A nanobody against a Micromonospora flavin reductase

The target, a flavin reductase from Micromonospora, or possibly one domain of it: MNGGTRPHPASPDDHLPVTADWICSTCGADWPCATKQSRLLEEYGHDRAALGVYLASCLAAASAELRRVPVDVLQQRFTGWLPRQRRPF

The starting binder, a nanobody of 123 residues: QVQLQESGGGLVQAGSSLRLACAATGSTSSLASIGWYRQAPGKQRGMVAIILIGGETLYADSVKGRFTISRDNAKNTVYLQMNSLKPEDTATYYCHAESLDSSGGILNIYEYWGQGTQVTVSS

Predicted starting complex, target first:
């Protein structure tokens, strides 16, 4: 069947983005908040390519909603906190 | 829900080409990304090629210039054209997708995997 899949079980307090403002549902900071960043790094471990794909999907959604924010600002917000190594993607 | 079904794998000689297909069914209008990962025995699963909803593509360095991902929206199918195949490309290739759901005012992203198709490249 789906060997690695998880249709996501949403939790209201799981530091998810509130649409269309893209603030964290739990702490109110700009998403991804510091807590979510730490959880993503821990959850994905060394699989930074997969984390990069996840964040690119979020960035695409955020860009459609935060139309007045320059794209380079959004790119920095969504991916600029990733630890530098060769290329998570 | 999204279901992914791969096809097109097989056994080929080095230097040959193969074309993988991934048919997506279900709630496909909300896909944010779709593409391919691969896993060889004893190795971790790694990204190969992804196409984002806006048409941008991402490739692993090891396949750039040899593999091309494309989408046929009319058939809800994503293809991986694999040229100049090498023995190190031998792996199970998995289709992977992410979908968006913003019901209730909170964005969720769901991940889906196919069952895999085997590609074996002999020298």
């Amino acid at each position: 069947m789906n060997g690695g899949t998880r249709p996501h079980p949403a939790s209201p307090d799981d530091h998810l983005p509130v649409t269309a403002d893209w603030i964290c549902s739990t702490c109110g900071a700009d998403w991804p908040c510091a807590t979510k960043q730490s959880r993503l790094l821990e959850e994905y471990g060394h699989d930074r390519a997969a984390l990069g794909v996840y964040l690119a999907s979020c960035l695409a959604a955020a860009s459609a909603e935060l139309r007045r924010v320059p794209v380079d600002v959004l790119q920095q917000r969504f991916t600029g906190w990733l630890p530098r190594q060769r290329r998570p993607f | 829900q999204v279901q992914l079904q791969e096809s097109g794998g097989g056994l080929v000689q080095a230097g040959s080409s193969l074309r993988l297909a991934c048919a997506a069914t279900g709630s496909t209008s909300s896909l944010a990304s779709i593409g391919w990962y691969r896993q060889a025995p004893g190795k971790q699963r790694g990204m190969v090629a992804i196409i984002l909803i806006g048409g941008e593509t991402l490739y692993a360095d090891s396949v750039k210039g040899r593999f091309t991902i494309s989408r046929d929206n009319a058939k809800n199918t994503v293809y991986l054209q694999m040229n100049s195949l090498k023995p190190e490309d031998t792996a199970t290739y998995y289709c992977h997708a992410e979908s968006l759901d913003s019901s209730g005012g909170i964005l969720n992203i769901y991940e889906y995997w196919g069952q895999g198709t085997q590609v074996t490249v002999s020298s």

The site had a helical part, including target Val53, Tyr54, Ala56, Ser57, Cys58 and Ala61, and a loop part, including target Leu16, Pro17, Thr19 and Trp22. All three of the starting nanobody's complementarity-determining regions (CDRs) met the helical part, and CDR3 also formed backbone hydrogen bonds with the target loop. Residues are numbered sequentially along each chain, not by an antibody convention, and belong to the binder unless identified as the target's.

All structures and binding changes described here were computed predictions, not experimental observations. Each design was made from, and compared with, the best one so far, called the reference.

1. What Ser33Ile did was reduce predicted binding. In the starting design, this CDR1 serine lay at the edge of contact with target Val53 and Ser57. With isoleucine, the nanobody could not be placed reliably on the target, so no new contacts could be assigned. A branched, nonpolar side chain may have been too bulky so close to the helix. The starting design remained the reference.

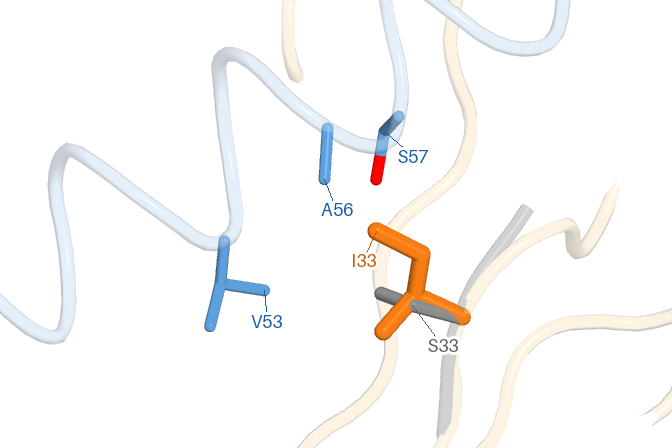
Ser33Ile laid onto the starting pose near target Val53, Ala56 and Ser57, with the old side chain in gray, the new one in orange and the target's residues in blue. In every panel, a dashed line is a polar contact in that particular model; the discussion ignores those that don't recur across predictions.

2. The Ala32Leu/Asp101Arg/Ile109Leu design showed improved predicted binding and became the reference. In CDR1, Leu32 kept the alanine's contact with target Ser57 and extended to Ala61. In CDR3, Leu109 rested against target Tyr54, whereas isoleucine had also met Cys58. Asp101 had lacked a regular partner, and Arg101 brought a positive charge near that of target Arg6, normally an unfavorable pairing. Elsewhere, Tyr110 settled against target Arg6, and Gly105 gave up a hydrogen bond to target Thr19 while keeping its backbone pairing there. Wider coverage of the helix by Leu32 was a plausible benefit, but no single change could be credited.

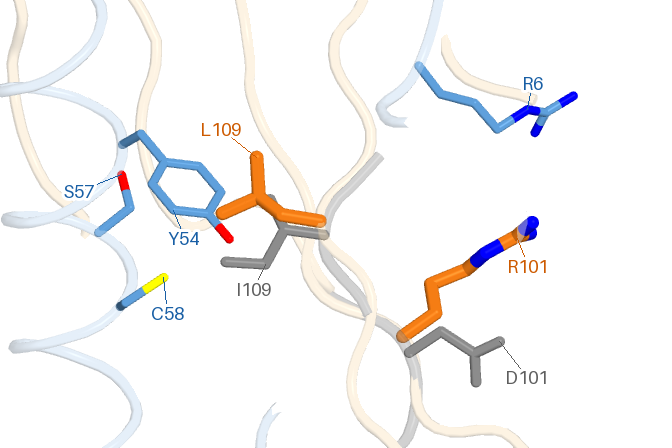
Ile109Leu and Asp101Arg with target Arg6, Tyr54, Ser57 and Cys58.

3. For Leu58Tyr, the consequence was a large fall in predicted binding. Leu58, in CDR2, had only grazed target Ala56, and tyrosine made fuller contact with it. Farther away, Glu111 gained a backbone hydrogen bond with target Arg6, while Tyr110 lost its contact with that arginine. The local contacts did not explain the loss, although the distant shifts suggested that accommodating the ring disturbed the wider fit. Leu58 was kept.

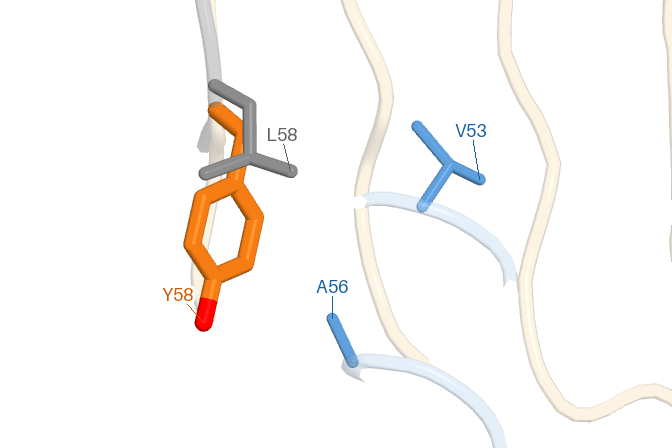
Leu58Tyr beside target Val53 and Ala56.

4. When it came to Arg101Val, modelled binding stayed about where it was. Valine ended the close approach of like charges between Arg101 and target Arg6, and found no lasting contact of its own. The apparent repulsion therefore seemed to cost little, perhaps because water screened the flexible, charged side chains. The reference retained Arg101.

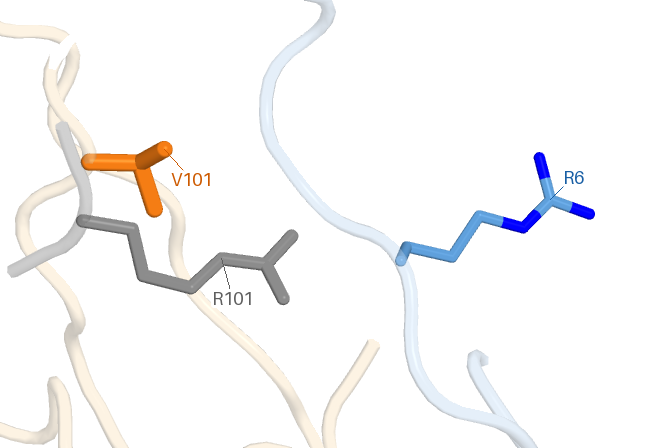
Arg101Val with target Arg6.

5. Predicted affinity for Leu100Ile/Ile106Tyr/Leu107Ile was severely compromised. In the reference, these CDR3 residues held the target loop: Leu100 lay against target Trp22, Ile106 against target Leu16 and Ser25, and Leu107 against target Pro17, Thr19 and Trp22, with a backbone hydrogen bond to the proline. The new design had no dependable binding geometry. Since the replacements were still largely hydrophobic, shape probably mattered here, but the blame could not be apportioned. None was carried forward.

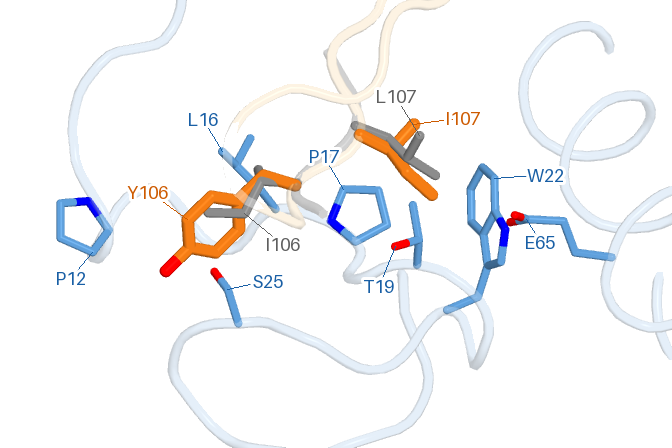
Leu107Ile and Ile106Tyr with target residues including Leu16, Pro17, Thr19, Trp22 and Ser25.

6. Design Leu100Phe had lower computed affinity than the reference. Phenylalanine preserved the leucine's contact with target Trp22 and also reached Ala61, while Gly105 recovered its additional hydrogen bond to target Thr19. These gains did not account for the decline. The rigid ring may have fitted less comfortably between the target's loop and helix. Leu100 stayed.

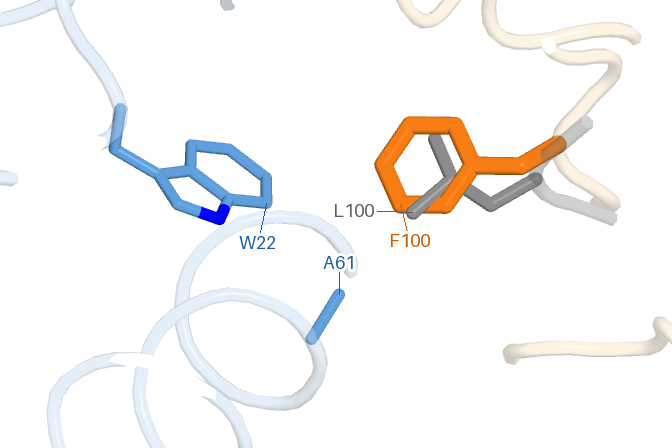
Leu100Phe with target Trp22 and Ala61.

7. What Ile50Leu did was sharply reduce predicted binding. Ile50, in CDR2, had rested on target Val53, and with leucine the arrangement of the complex became uncertain. The two side chains are isomers of similar hydrophobicity, but isoleucine branches nearer the backbone. That shape may have been needed to meet the valine or to support CDR2 itself. Ile50 was retained.

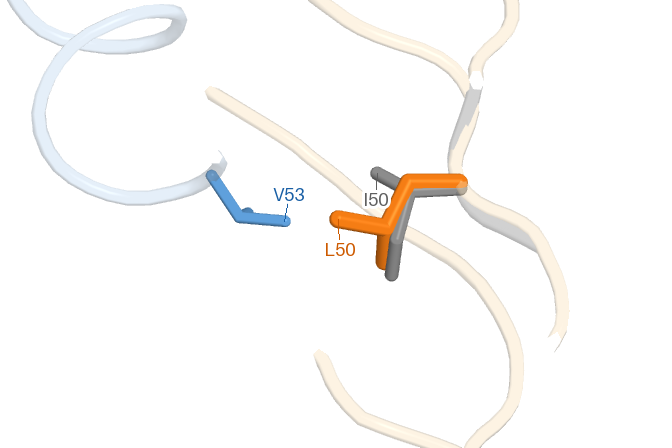
Ile50Leu laid onto the reference pose beside target Val53.

8. The Leu109Ala design showed greatly reduced binding in the model. Alanine still touched target Tyr54, as leucine had, and its backbone formed a new hydrogen bond with that of target His8. A methyl group buries much less surface than a leucine side chain, however, and the new bond presumably could not make up the difference. The reference kept Leu109.

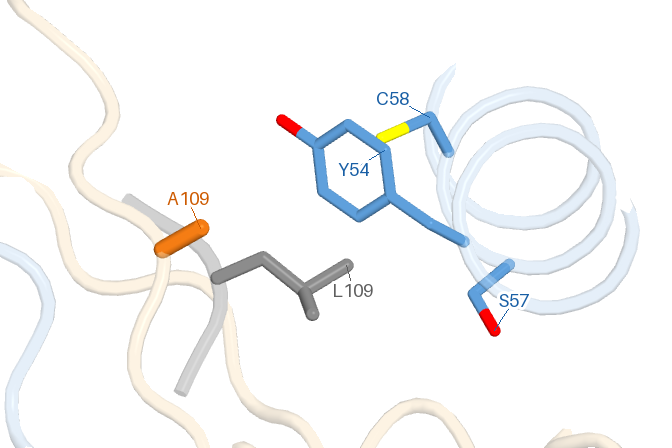
Leu109Ala with target Tyr54, Ser57 and Cys58.

9. For Tyr110Gln, the consequence was a large rise in predicted binding, and this design became the reference. Tyrosine had leaned on target Arg6, whereas glutamine had no persistent partner on the target. Its CDR3 neighbor Leu109, however, gained contact with target Ser57. One reading was that releasing the target's amino-terminal segment let CDR3 sit better on the helix, with the polar glutamine well suited to facing water.

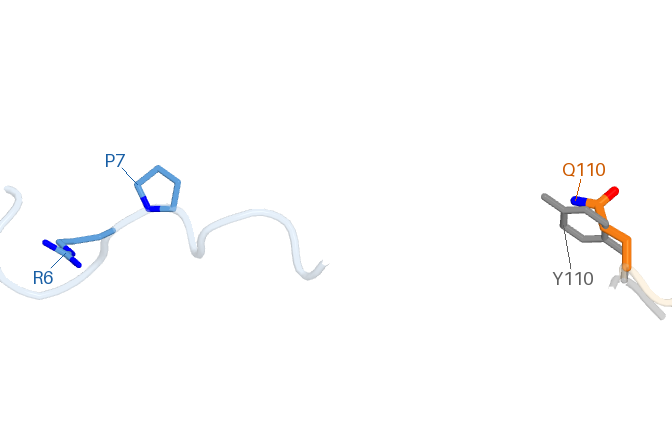
Tyr110Gln with target Arg6 and Pro7.

10. When it came to Leu100Ala, predicted binding got worse. In the new reference, Leu100 only brushed target Ala61, and alanine made no consistent contact at all. The additional hydrogen bond from Gly105 to target Thr19 returned without offsetting the loss. Taken with design 6, this suggested a preference for intermediate size, since both a larger and a smaller side chain fell short. Leucine again stayed.

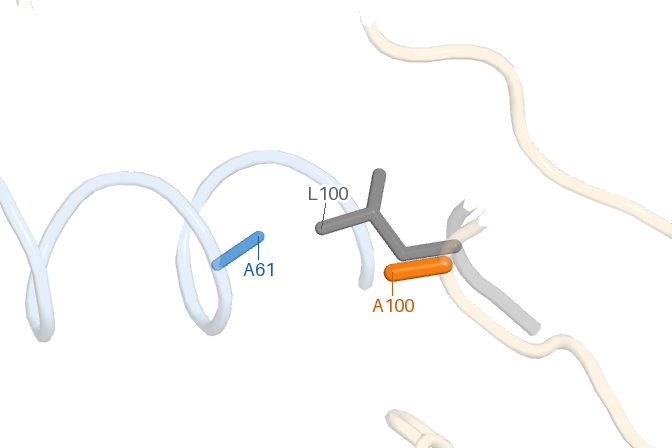
Leu100Ala beside target Ala61.

11. Computed affinity for Leu52His was heavily compromised. Leu52, in CDR2, had covered target Ala56, and the histidine design could not be positioned with any certainty. An alanine methyl group offers no hydrogen-bonding partner to a polar imidazole ring, so the loss of a well-matched nonpolar contact was a likely cause. The change was dropped.

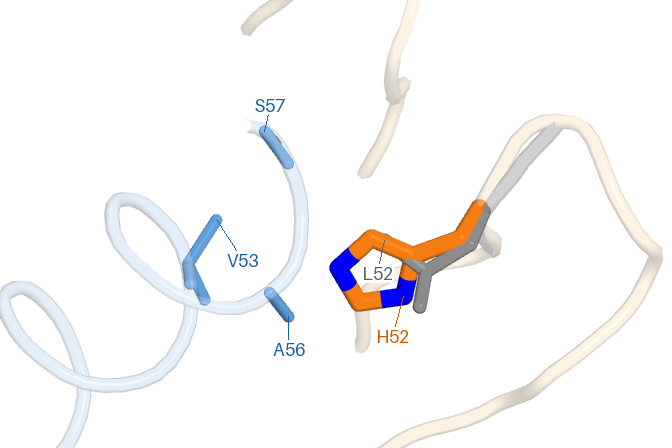
Leu52His laid onto the reference pose near target Val53, Ala56 and Ser57.

12. Design Leu107Phe had far lower predicted affinity than the reference. Phenylalanine kept the backbone hydrogen bond with target Pro17 and the contacts with Thr19 and Trp22, and added packing against target Pro17, Val18 and Glu65. Gly105 regained its additional bond to target Thr19, but Asn108 lost contact with target Leu16. The ring's wider reach may have reflected crowding of the target loop more than a good fit. Leu107 was kept.

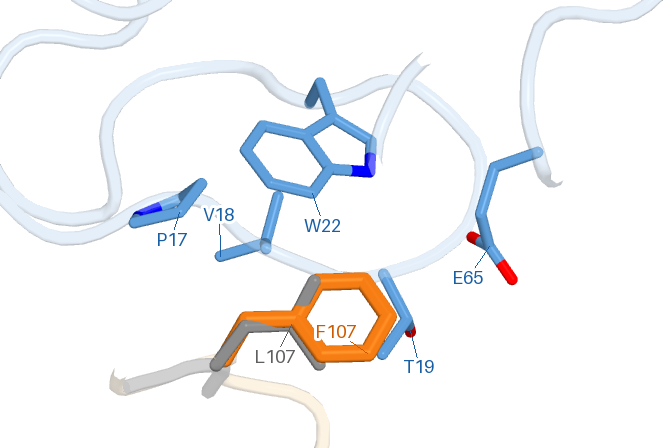
Leu107Phe among target Pro17, Val18, Thr19, Trp22 and Glu65.

13. What Leu58Ala/Gly105Pro/Leu107Lys did was greatly weaken modelled binding, and the nanobody sat differently on the target. Ala58 lay against target Val53, which leucine had touched only lightly. Pro105, lacking an amide hydrogen, no longer made the glycine's backbone pairing with target Thr19. Lys107 still met target Thr19 and formed a salt bridge with Glu65, but lost the contact with target Trp22 and the backbone bond to Pro17. Undoing the backbone pairing probably outweighed the new charge pair, although the changes were not tested separately. All three were discarded.

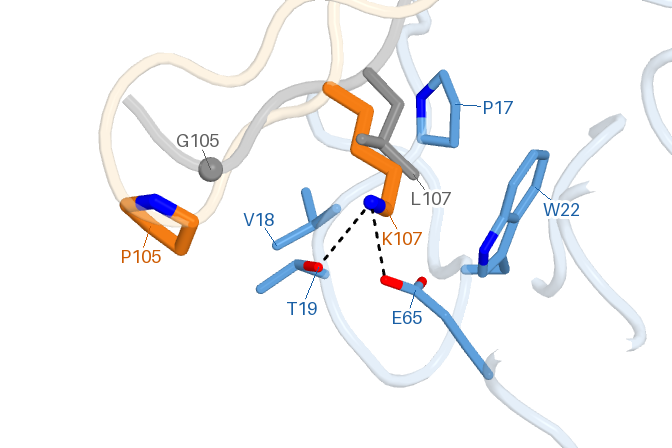
Leu107Lys and Gly105Pro with target Pro17, Val18, Thr19, Trp22 and Glu65.

14. The Glu98Phe design showed improved predicted binding and became the reference. Glu98, in CDR3, had formed a hydrogen bond to target Ser57. Phenylalanine gave up that bond and lay across target Val53, Tyr54 and Ser57. This largely nonpolar patch appeared to suit an aromatic ring better than a carboxylate, which is costly to withdraw from water.

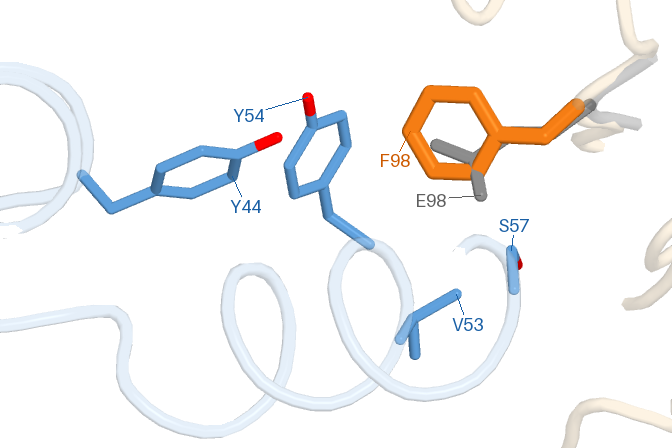
Glu98Phe with target Tyr44, Val53, Tyr54 and Ser57.

15. For Gly105Ala, the result was that predicted binding held roughly steady. Alanine made the same backbone hydrogen bond with target Thr19 as glycine. There seemed to be room for a methyl group, but it found nothing new to touch, and the reference kept Gly105.

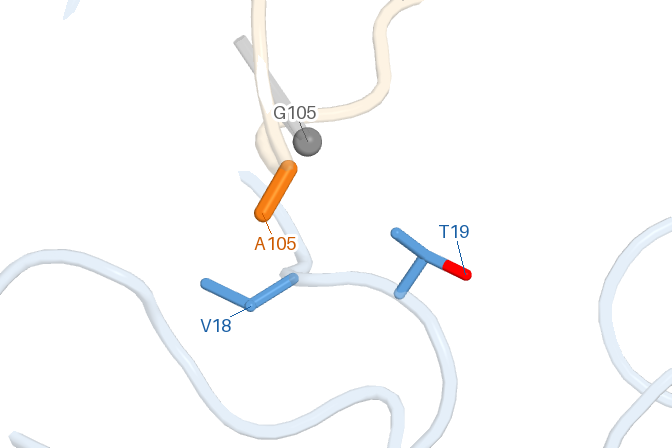
Gly105Ala beside target Val18 and Thr19.

16. When it came to Gly105Ser, computed binding again stayed about the same. The backbone pairing with target Thr19 survived, and the hydroxyl added no contact. The position thus appeared to work through its main chain, accepting a small side chain whether polar or not. The reference was unchanged.

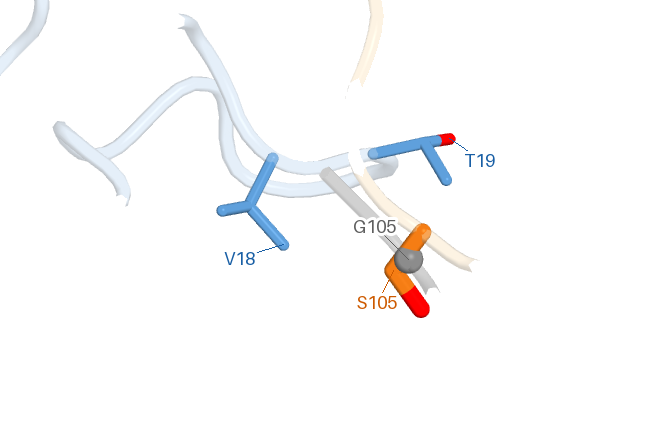
Gly105Ser beside target Val18 and Thr19.

17. Predicted affinity for Phe98Asp was compromised. Aspartate touched target Ser57 and formed a hydrogen bond to it, but lost the ring's contacts with target Val53 and Tyr54. Leu100 also came away from target Ala61. Both acidic residues at position 98 had now bonded to the serine and fared worse than phenylalanine, supporting the inference that nonpolar coverage was worth more here. Phe98 was retained.

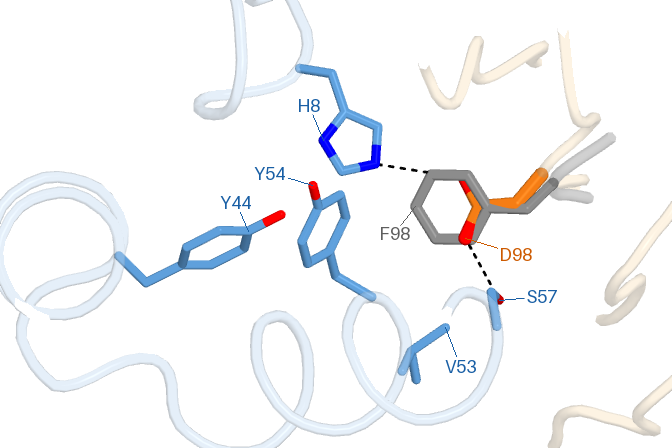
Phe98Asp with target His8, Tyr44, Val53, Tyr54 and Ser57.

The best overall was design 14, which carried Ala32Leu/Glu98Phe/Asp101Arg/Ile109Leu/Tyr110Gln. It was predicted to bind far better than the starting nanobody, and its interface was modelled with confidence.

Its sequence: QVQLQESGGGLVQAGSSLRLACAATGSTSSLLSIGWYRQAPGKQRGMVAIILIGGETLYADSVKGRFTISRDNAKNTVYLQMNSLKPEDTATYYCHAFSLRSSGGILNLQEYWGQGTQVTVSS

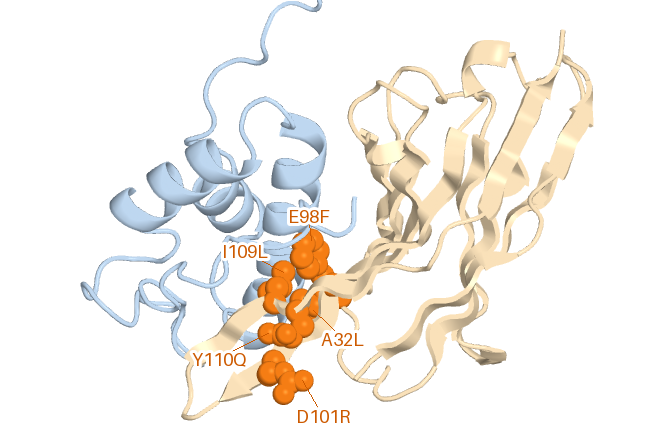
The whole final complex, with the target in pale blue, the binder in pale orange and the side chains that differ from the start as orange spheres.

On the target's helical surface, the predictions favored closely fitted hydrophobic side chains. Phe98 spanned target Val53, Tyr54 and Ser57, and Leu109 covered target Tyr54, Ser57 and Cys58. Ile50 and Leu58 met target Val53, Leu52 met target Ala56, and Leu100 met target Ala61. Leu32 also lay on this surface, although its benefit was never isolated. Position 33 did better with a small polar serine, which in the final complex formed a hydrogen bond to target Ser57.

Along the target loop, the predictions favored intact backbone pairing from binder positions 105 and 107 to target Thr19 and Pro17, respectively. Glycine, alanine or serine served at 105, and leucine was the best residue tried at 107, with Ile106 and Asn108 resting on target Leu16. Position 101 accepted arginine or valine alike, while position 110 did much better with glutamine than with tyrosine.

The features to avoid, by these predictions, were acids at 98, alanine at 100 or 109, isoleucine at 33, histidine at 52, aromatic rings at 58, 100 or 107, and even the modest exchange of isoleucine for leucine at 50. Added contacts, hydrogen bonds and a salt bridge all turned up in designs with weaker predicted binding. The favored binder covered the helix with nonpolar side chains of suitable size and shape while keeping its CDR3 backbone paired with the target loop.